The target is a bacterial DUF1456 family protein, or possibly one domain of it: MTNNEALIGLRYLMNITDARLVEIAALGETVITLDEIRSFLMNDQEAGYTPLSHEVMAGFLNGLIVYKRGRDPASPLPPLDVPVTNNVVLKKMRVAFELKDVDIIEIIAKSGLRVSKSELSAFFRKRDHRNYRECGDQFLRNLFKGMSL

The starting design is a 75-residue minibinder: MNIFARIIELLRSRLKNEKKRRDFRYYFELYFADEDGDFDEDDRENFIEFLEFIAEAFPELKEVIDELLEELRRQ

On the target, the site combines nonpolar side chains (Ile65, Val95, Phe124), a proline-rich loop (Pro76, Pro78, Pro79) and many basic residues, including Arg69, Arg94, Arg125, Lys126 and Arg130. The binder meets it with its second and third helices and the loop between them. Below, residues numbered up to 57 belong to the binder, and higher numbers to the target.

All structures and binding effects here come from calculation, not experiment. Each step is compared with the working design, the best so far, which is initially the starting design.

## Step 1: Arg25, Phe32, Asp43

Tyrosine in place of Arg25, alanine in place of Phe32 and valine in place of Asp43 give a large predicted loss. Tyr25 removes a positive charge near the target's Arg69 but finds no lasting contact. Ala32 keeps the backbone hydrogen bond to Arg94, while Val43 trades a salt bridge with Arg125 for packing on His129. The starting design stays.

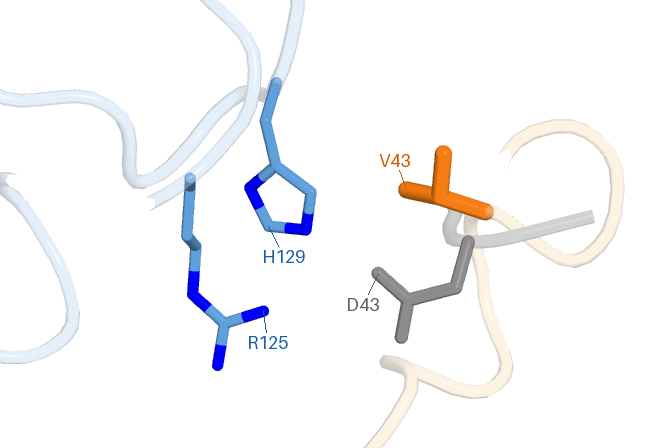
Valine (orange) in place of Asp43 (gray), with the target's Arg125 and His129 in blue. Here and below, any dashes link polar atoms that lie close in one sampled model; some don't hold up in repeat predictions, and the text doesn't count them.

## Step 2: Tyr26, Tyr31, Ala33

The calculation disfavors phenylalanine in place of Tyr26, histidine in place of Tyr31 and aspartate in place of Ala33. In the second helix, Phe26 leaves the target's Ile65 and His31 has no stable partner. The loop's Asp33 gains a salt bridge to Arg94 but sits near the acidic Asp101, which may offset that gain.

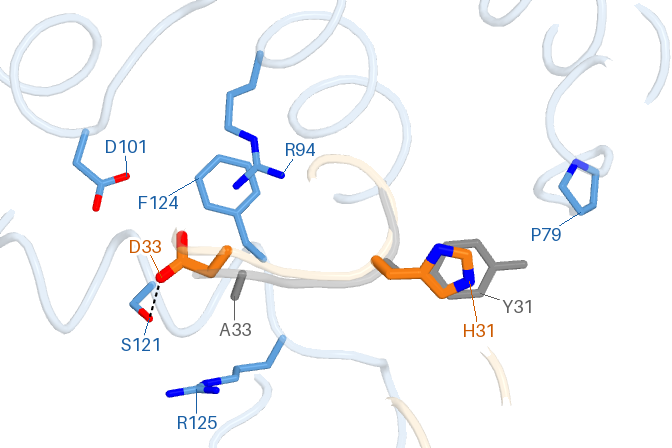
Aspartate at 33 and histidine at 31, with the target's Pro79, Arg94, Asp101 and Phe124.

## Step 3: Glu35, Asp42, Glu49

Isoleucine in place of Glu35, tyrosine in place of Asp42 and threonine in place of Glu49 are predicted to destabilize the complex. Ile35 only grazes the target's Arg94. In the third helix, Tyr42 still lies against His129 and Arg130, but the salt bridges from 42 to Arg130 and from 49 to Lys126 disappear. Neutral side chains probably serve this basic patch less well.

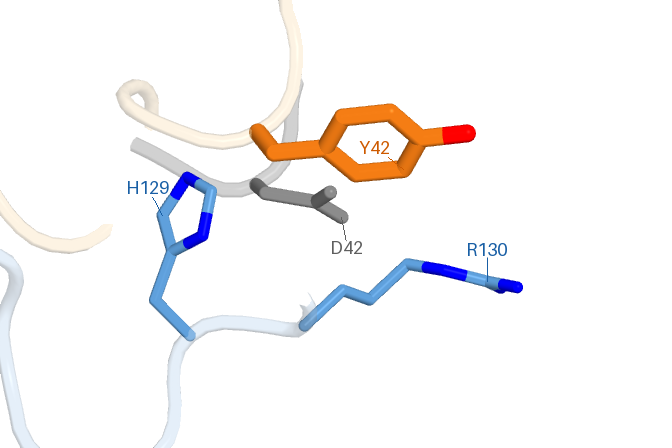
Tyrosine in place of Asp42, beside the target's His129 and Arg130.

## Step 4: Arg22, Glu35, Asp40

With isoleucine in place of Arg22, phenylalanine in place of Glu35 and glutamate in place of Asp40, the predicted loss is large. Ile22 gives up packing on the target's Gly70 and Arg71, Phe35 finds no partner, and Glu40 merely brushes Arg125. The binder's Glu29 and Leu30 also lose backbone hydrogen bonds, suggesting that the second helix sits less snugly.

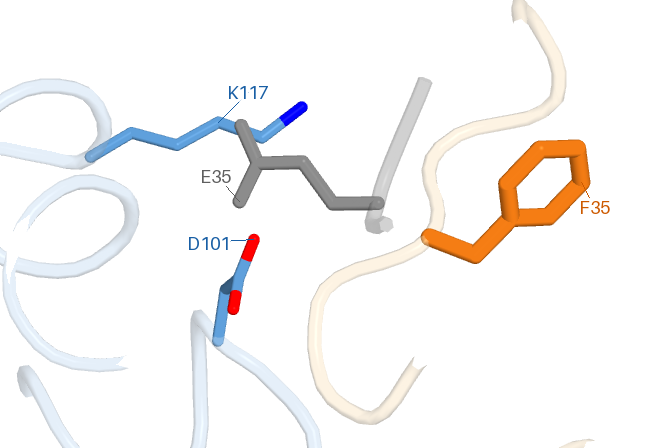
Phenylalanine in place of Glu35, with the target's Asp101 and Lys117.

## Step 5: Glu29, Asp42, Glu49

Leucine in place of Glu29, isoleucine in place of Asp42 and methionine in place of Glu49 are strongly disfavored by the calculation. Salt bridges to the target's Arg69, Arg130 and Lys126 vanish, and of the new side chains only Leu29 packs, against Arg94. The binder shifts position, perhaps because those charge pairs help hold it in register.

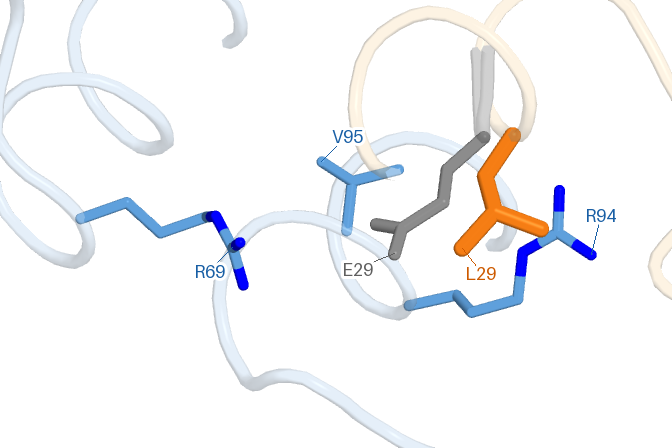
Leucine in place of Glu29, near the target's Arg69, Arg94 and Val95.

## Step 6: Tyr26, Leu30, Asn46

Leucine in place of Tyr26, glutamine in place of Leu30 and tyrosine in place of Asn46 are predicted to stabilize the complex. Leu26 packs on the target's Arg69 instead of Ile65. Gln30 keeps leucine's packing on Ile65 and Val95 and adds a hydrogen bond to Lys92; glutamine can do both because its amide sits on a short hydrocarbon stem. Tyr46 offers Lys126 a broad ring to rest on, and the unchanged Glu35 gains a salt bridge to Arg94.

The credit cannot be divided among the mutations. All three enter the working design.

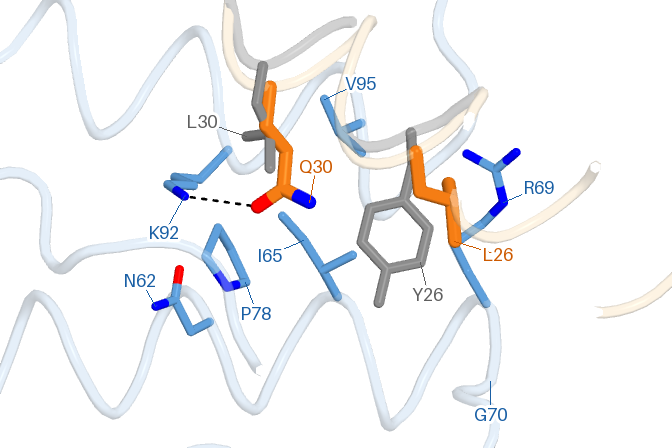
Glutamine at 30 and leucine at 26, with the target's Ile65, Arg69, Lys92 and Val95.

## Step 7: Gln30, Tyr31, Tyr46

A large predicted loss follows from asparagine in place of Gln30, glycine in place of Tyr31 and arginine in place of Tyr46. Asn30, one methylene shorter, keeps the hydrogen bonds but no longer packs on the target's Ile65 and Val95. Gly31 has no side chain to cover Pro79. Arg46 sets a positive charge against Lys126, which loses its salt bridge with the binder's Glu49.

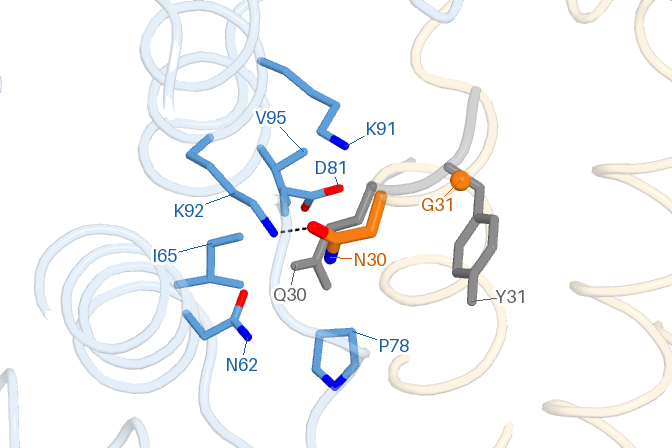
Asparagine at 30 and glycine at 31, with the target's Ile65, Lys91, Lys92 and Val95.

## Step 8: Ala33, Asp43, Glu49

Glycine in place of Ala33, arginine in place of Asp43 and aspartate in place of Glu49 are predicted to destabilize the complex greatly. Gly33 gives up packing on the target's Lys91 and Phe124, while Asp49 preserves the bridge to Lys126. The likeliest problem is Arg43, which turns attraction to Arg125 into a meeting of like charges.

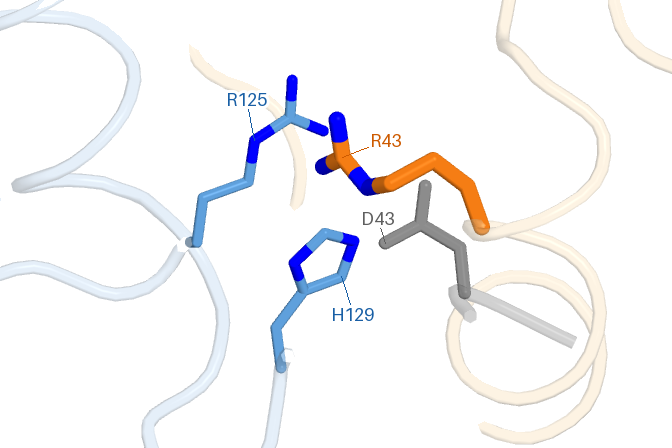
Arginine in place of Asp43, beside the target's Arg125 and His129.

## Step 9: Glu29, Asp36, Asp40

Glycine in place of Glu29, tyrosine in place of Asp36 and lysine in place of Asp40 bring a predicted loss. Each removes an acid that had a partner: Glu29 paired with the target's Arg69, Asp36 paired with Lys117, and Asp40 hydrogen-bonded to His129. The replacements make little or no contact, and glycine also tends to weaken a helix.

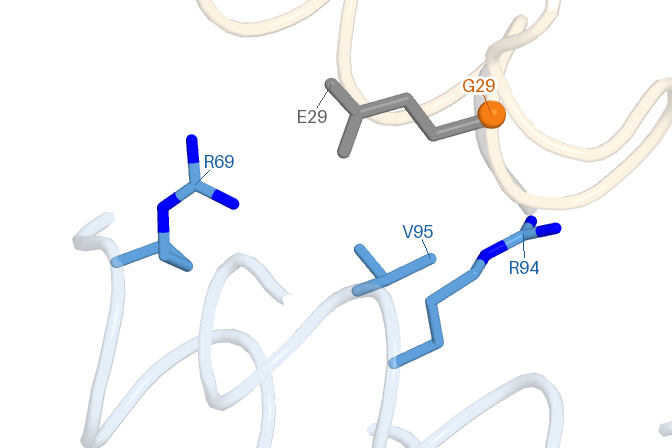
Glycine in place of Glu29, with the target's Arg69, Arg94 and Val95.

## Step 10: Tyr27, Glu35, Ala57

The calculation strongly disfavors phenylalanine in place of Tyr27, tyrosine in place of Glu35 and tyrosine in place of Ala57. Phe27 still packs on the target's Pro78 but lacks the hydroxyl that bonded to the Pro76 backbone. Tyr35 leaves Arg94 and Asp101 to lie on Arg125. Tyr57 adds packing on Ser75, apparently too little to repay the lost polar contacts.

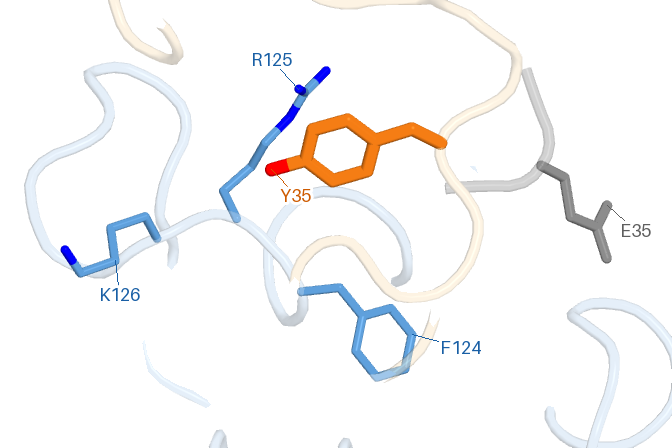
Tyrosine in place of Glu35 near the target's Phe124, Arg125 and Lys126, with the old binder laid onto the new pose.

## Step 11: Asp38, Asp42, Phe53

Asparagine in place of Asp38, threonine in place of Asp42 and leucine in place of Phe53 produce a large predicted loss. Asn38 loses a backbone hydrogen bond to the target's Arg125, and Thr42 cannot form the salt bridge to Arg130. Phe53 spanned Pro76, Pro78 and Pro79, whereas Leu53 reaches only Pro79. Aromatic faces stack well on proline rings, which may be what leucine lacks.

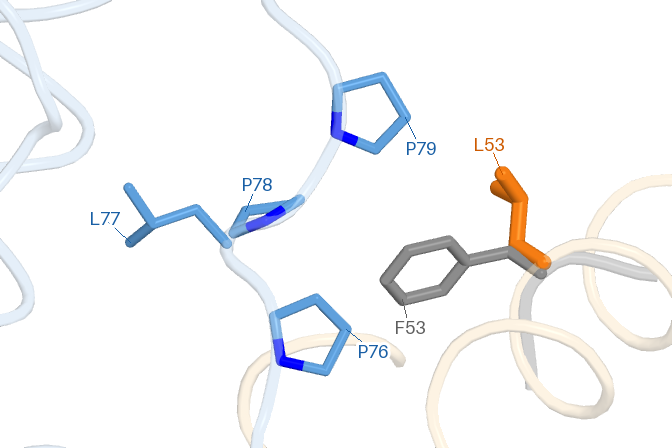
Leucine in place of Phe53, beside the target's loop from Pro76 to Pro79.

## Step 12: Tyr27, Asp40, Tyr46

Tryptophan in place of Tyr27, threonine in place of Asp40 and alanine in place of Tyr46 are predicted to destabilize the complex substantially. Trp27 spreads over the target's Ser75, Pro76 and Pro78 but, like phenylalanine, misses the hydrogen bond to the Pro76 backbone. Thr40 releases His129, and Ala46 touches Lys126 with a much smaller side chain.

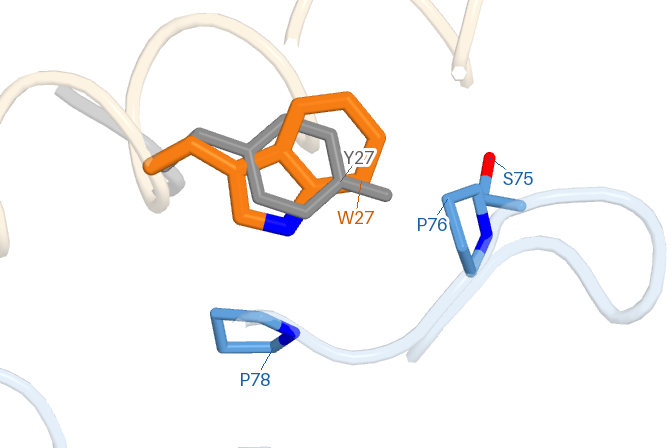
Tryptophan in place of Tyr27, against the target's Ser75, Pro76 and Pro78.

## Step 13: Asp23, Glu29, Tyr46

Asparagine in place of Asp23, leucine in place of Glu29 and lysine in place of Tyr46 are disfavored by the calculation. Asn23 drops the hydrogen bonds to the target's Asp72 backbone and Ser75. Leu29 forfeits the Arg69 salt bridge and hardly reaches Val95. Lys46 still packs on Lys126, although their charges are poorly matched.

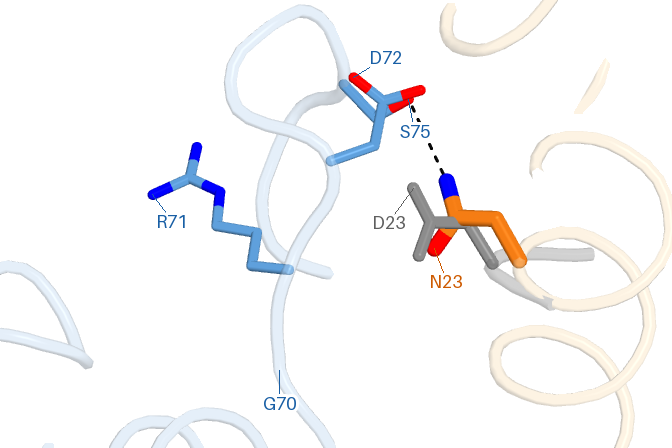
Asparagine in place of Asp23, near the target's Asp72 and Ser75.

## Step 14: Tyr27, Asp43, Tyr46

For methionine in place of Tyr27, leucine in place of Asp43 and aspartate in place of Tyr46, the predicted loss is large. The old side chains engaged the target's Pro76, Pro78, Arg125 and Lys126. The new complex cannot be modelled reliably, so its contacts offer no explanation.

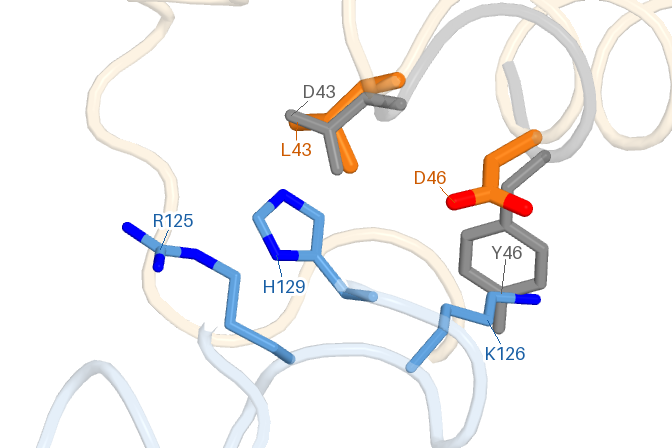
Aspartate at 46 and leucine at 43, with the target's Arg125, Lys126 and His129.

## Step 15: Asp23, Ala33, Asp43

Arginine in place of Asp23, histidine in place of Ala33 and tryptophan in place of Asp43 leave predicted stability about unchanged. Arg23 bonds to the target's Gly70 backbone instead of Asp72 and Ser75, and His33 hydrogen-bonds to Asp101. Trp43 loses the salt bridge but lies across Arg125, Lys126 and His129. Gains and losses seem to balance, and the working design stays.

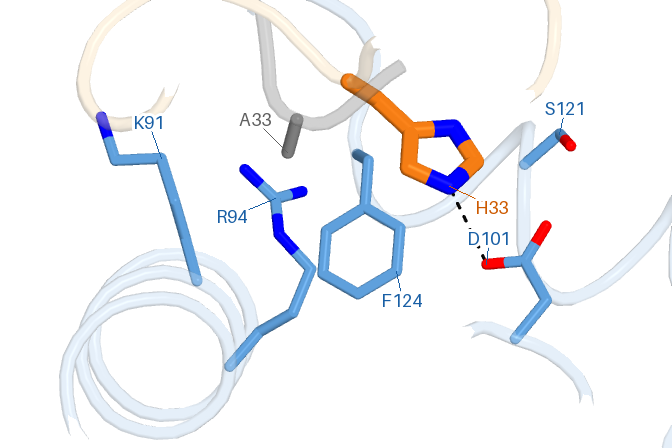
Histidine in place of Ala33, among the target's Arg94, Asp101, Ser121 and Phe124.

## Step 16: Asp23, Asp38, Asp43

The calculation is essentially indifferent to glutamate in place of Asp23, leucine in place of Asp38 and serine in place of Asp43. Glu23 keeps both the bond to the target's Ser75 and the like charge near Asp72, which now pairs with the binder's Lys19. Leu38 packs on Arg125, while Ser43 loses the salt bridge to it. That bridge again appears dispensable. None of these mutations is kept.

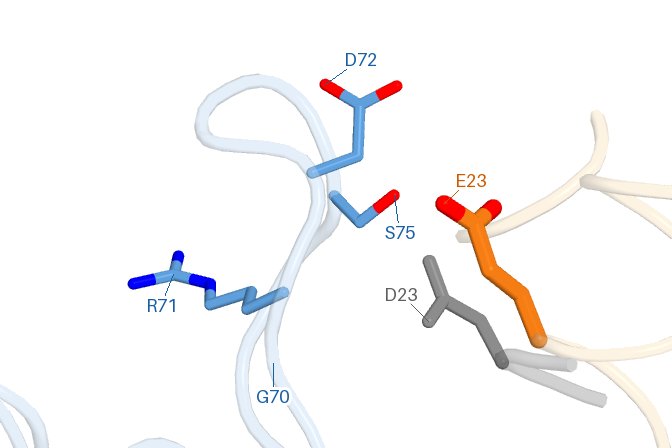
Glutamate in place of Asp23, near the target's Asp72 and Ser75.

## Step 17: Asp23, Ala33, Gly37

Glutamine in place of Asp23, glycine in place of Ala33 and tyrosine in place of Gly37 give a predicted gain. Gln23 gives up its hydrogen bonds but packs on the target's Ser75 without a negative charge near Asp72. Gly33 trades packing for a backbone hydrogen bond to Arg94. Where Gly37 made no lasting contact, Tyr37 both packs on and hydrogen-bonds to Arg125.

Tyr37 is a plausible contributor, though no variant isolates it. Gly33 also appeared in step 8, so its value cannot be read from either outcome alone. All three mutations are kept.

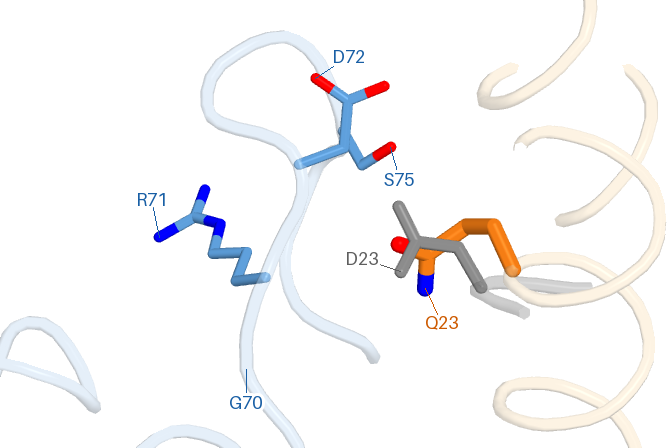
Glutamine in place of Asp23, with the target's Gly70, Arg71, Asp72 and Ser75.

## What the target wants

The best design combines the mutations of steps 6 and 17. It is strongly favored over the start by the calculation, and its interface is modelled with confidence.

The final sequence is: MNIFARIIELLRSRLKNEKKRRQFRLYFEQYFGDEDYDFDEDDREYFIEFLEFIAEAFPELKEVIDELLEELRRQ

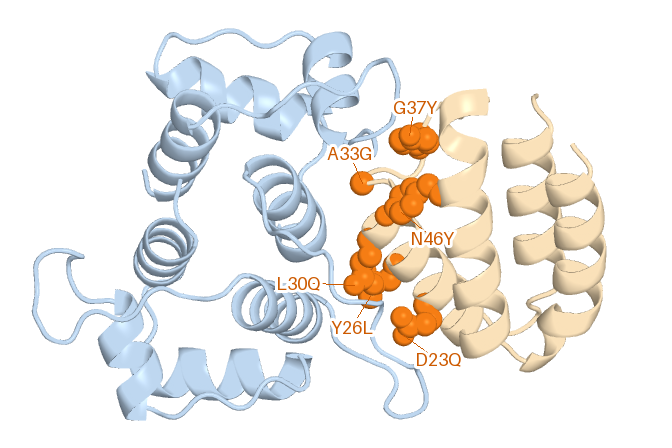
The final complex, with the target in pale blue, the binder in pale orange and the mutated side chains as orange spheres.

Because mutations came in groups, preferences at single positions remain inferences. Against the target's proline-rich loop, the predictions favor aromatic rings: Tyr27, whose hydroxyl reaches the Pro76 backbone, along with Tyr31 and Phe53. They favor glutamine at 30, long enough to pack on Ile65, together with leucine at 26 against Arg69.

Toward the basic residues, they favor acids at 29 for Arg69, at 40 for His129 and at 42 beside Arg130, with tyrosines at 37 and 46 lying on Arg125 and Lys126. Positions 23, 33 and 43 appear more tolerant.

The predictions argue against placing positive charges opposite Arg125 or Lys126, shrinking the side chains at 30, 46 or 53, and trading the acids at 29, 35, 42 or 49 for nonpolar residues.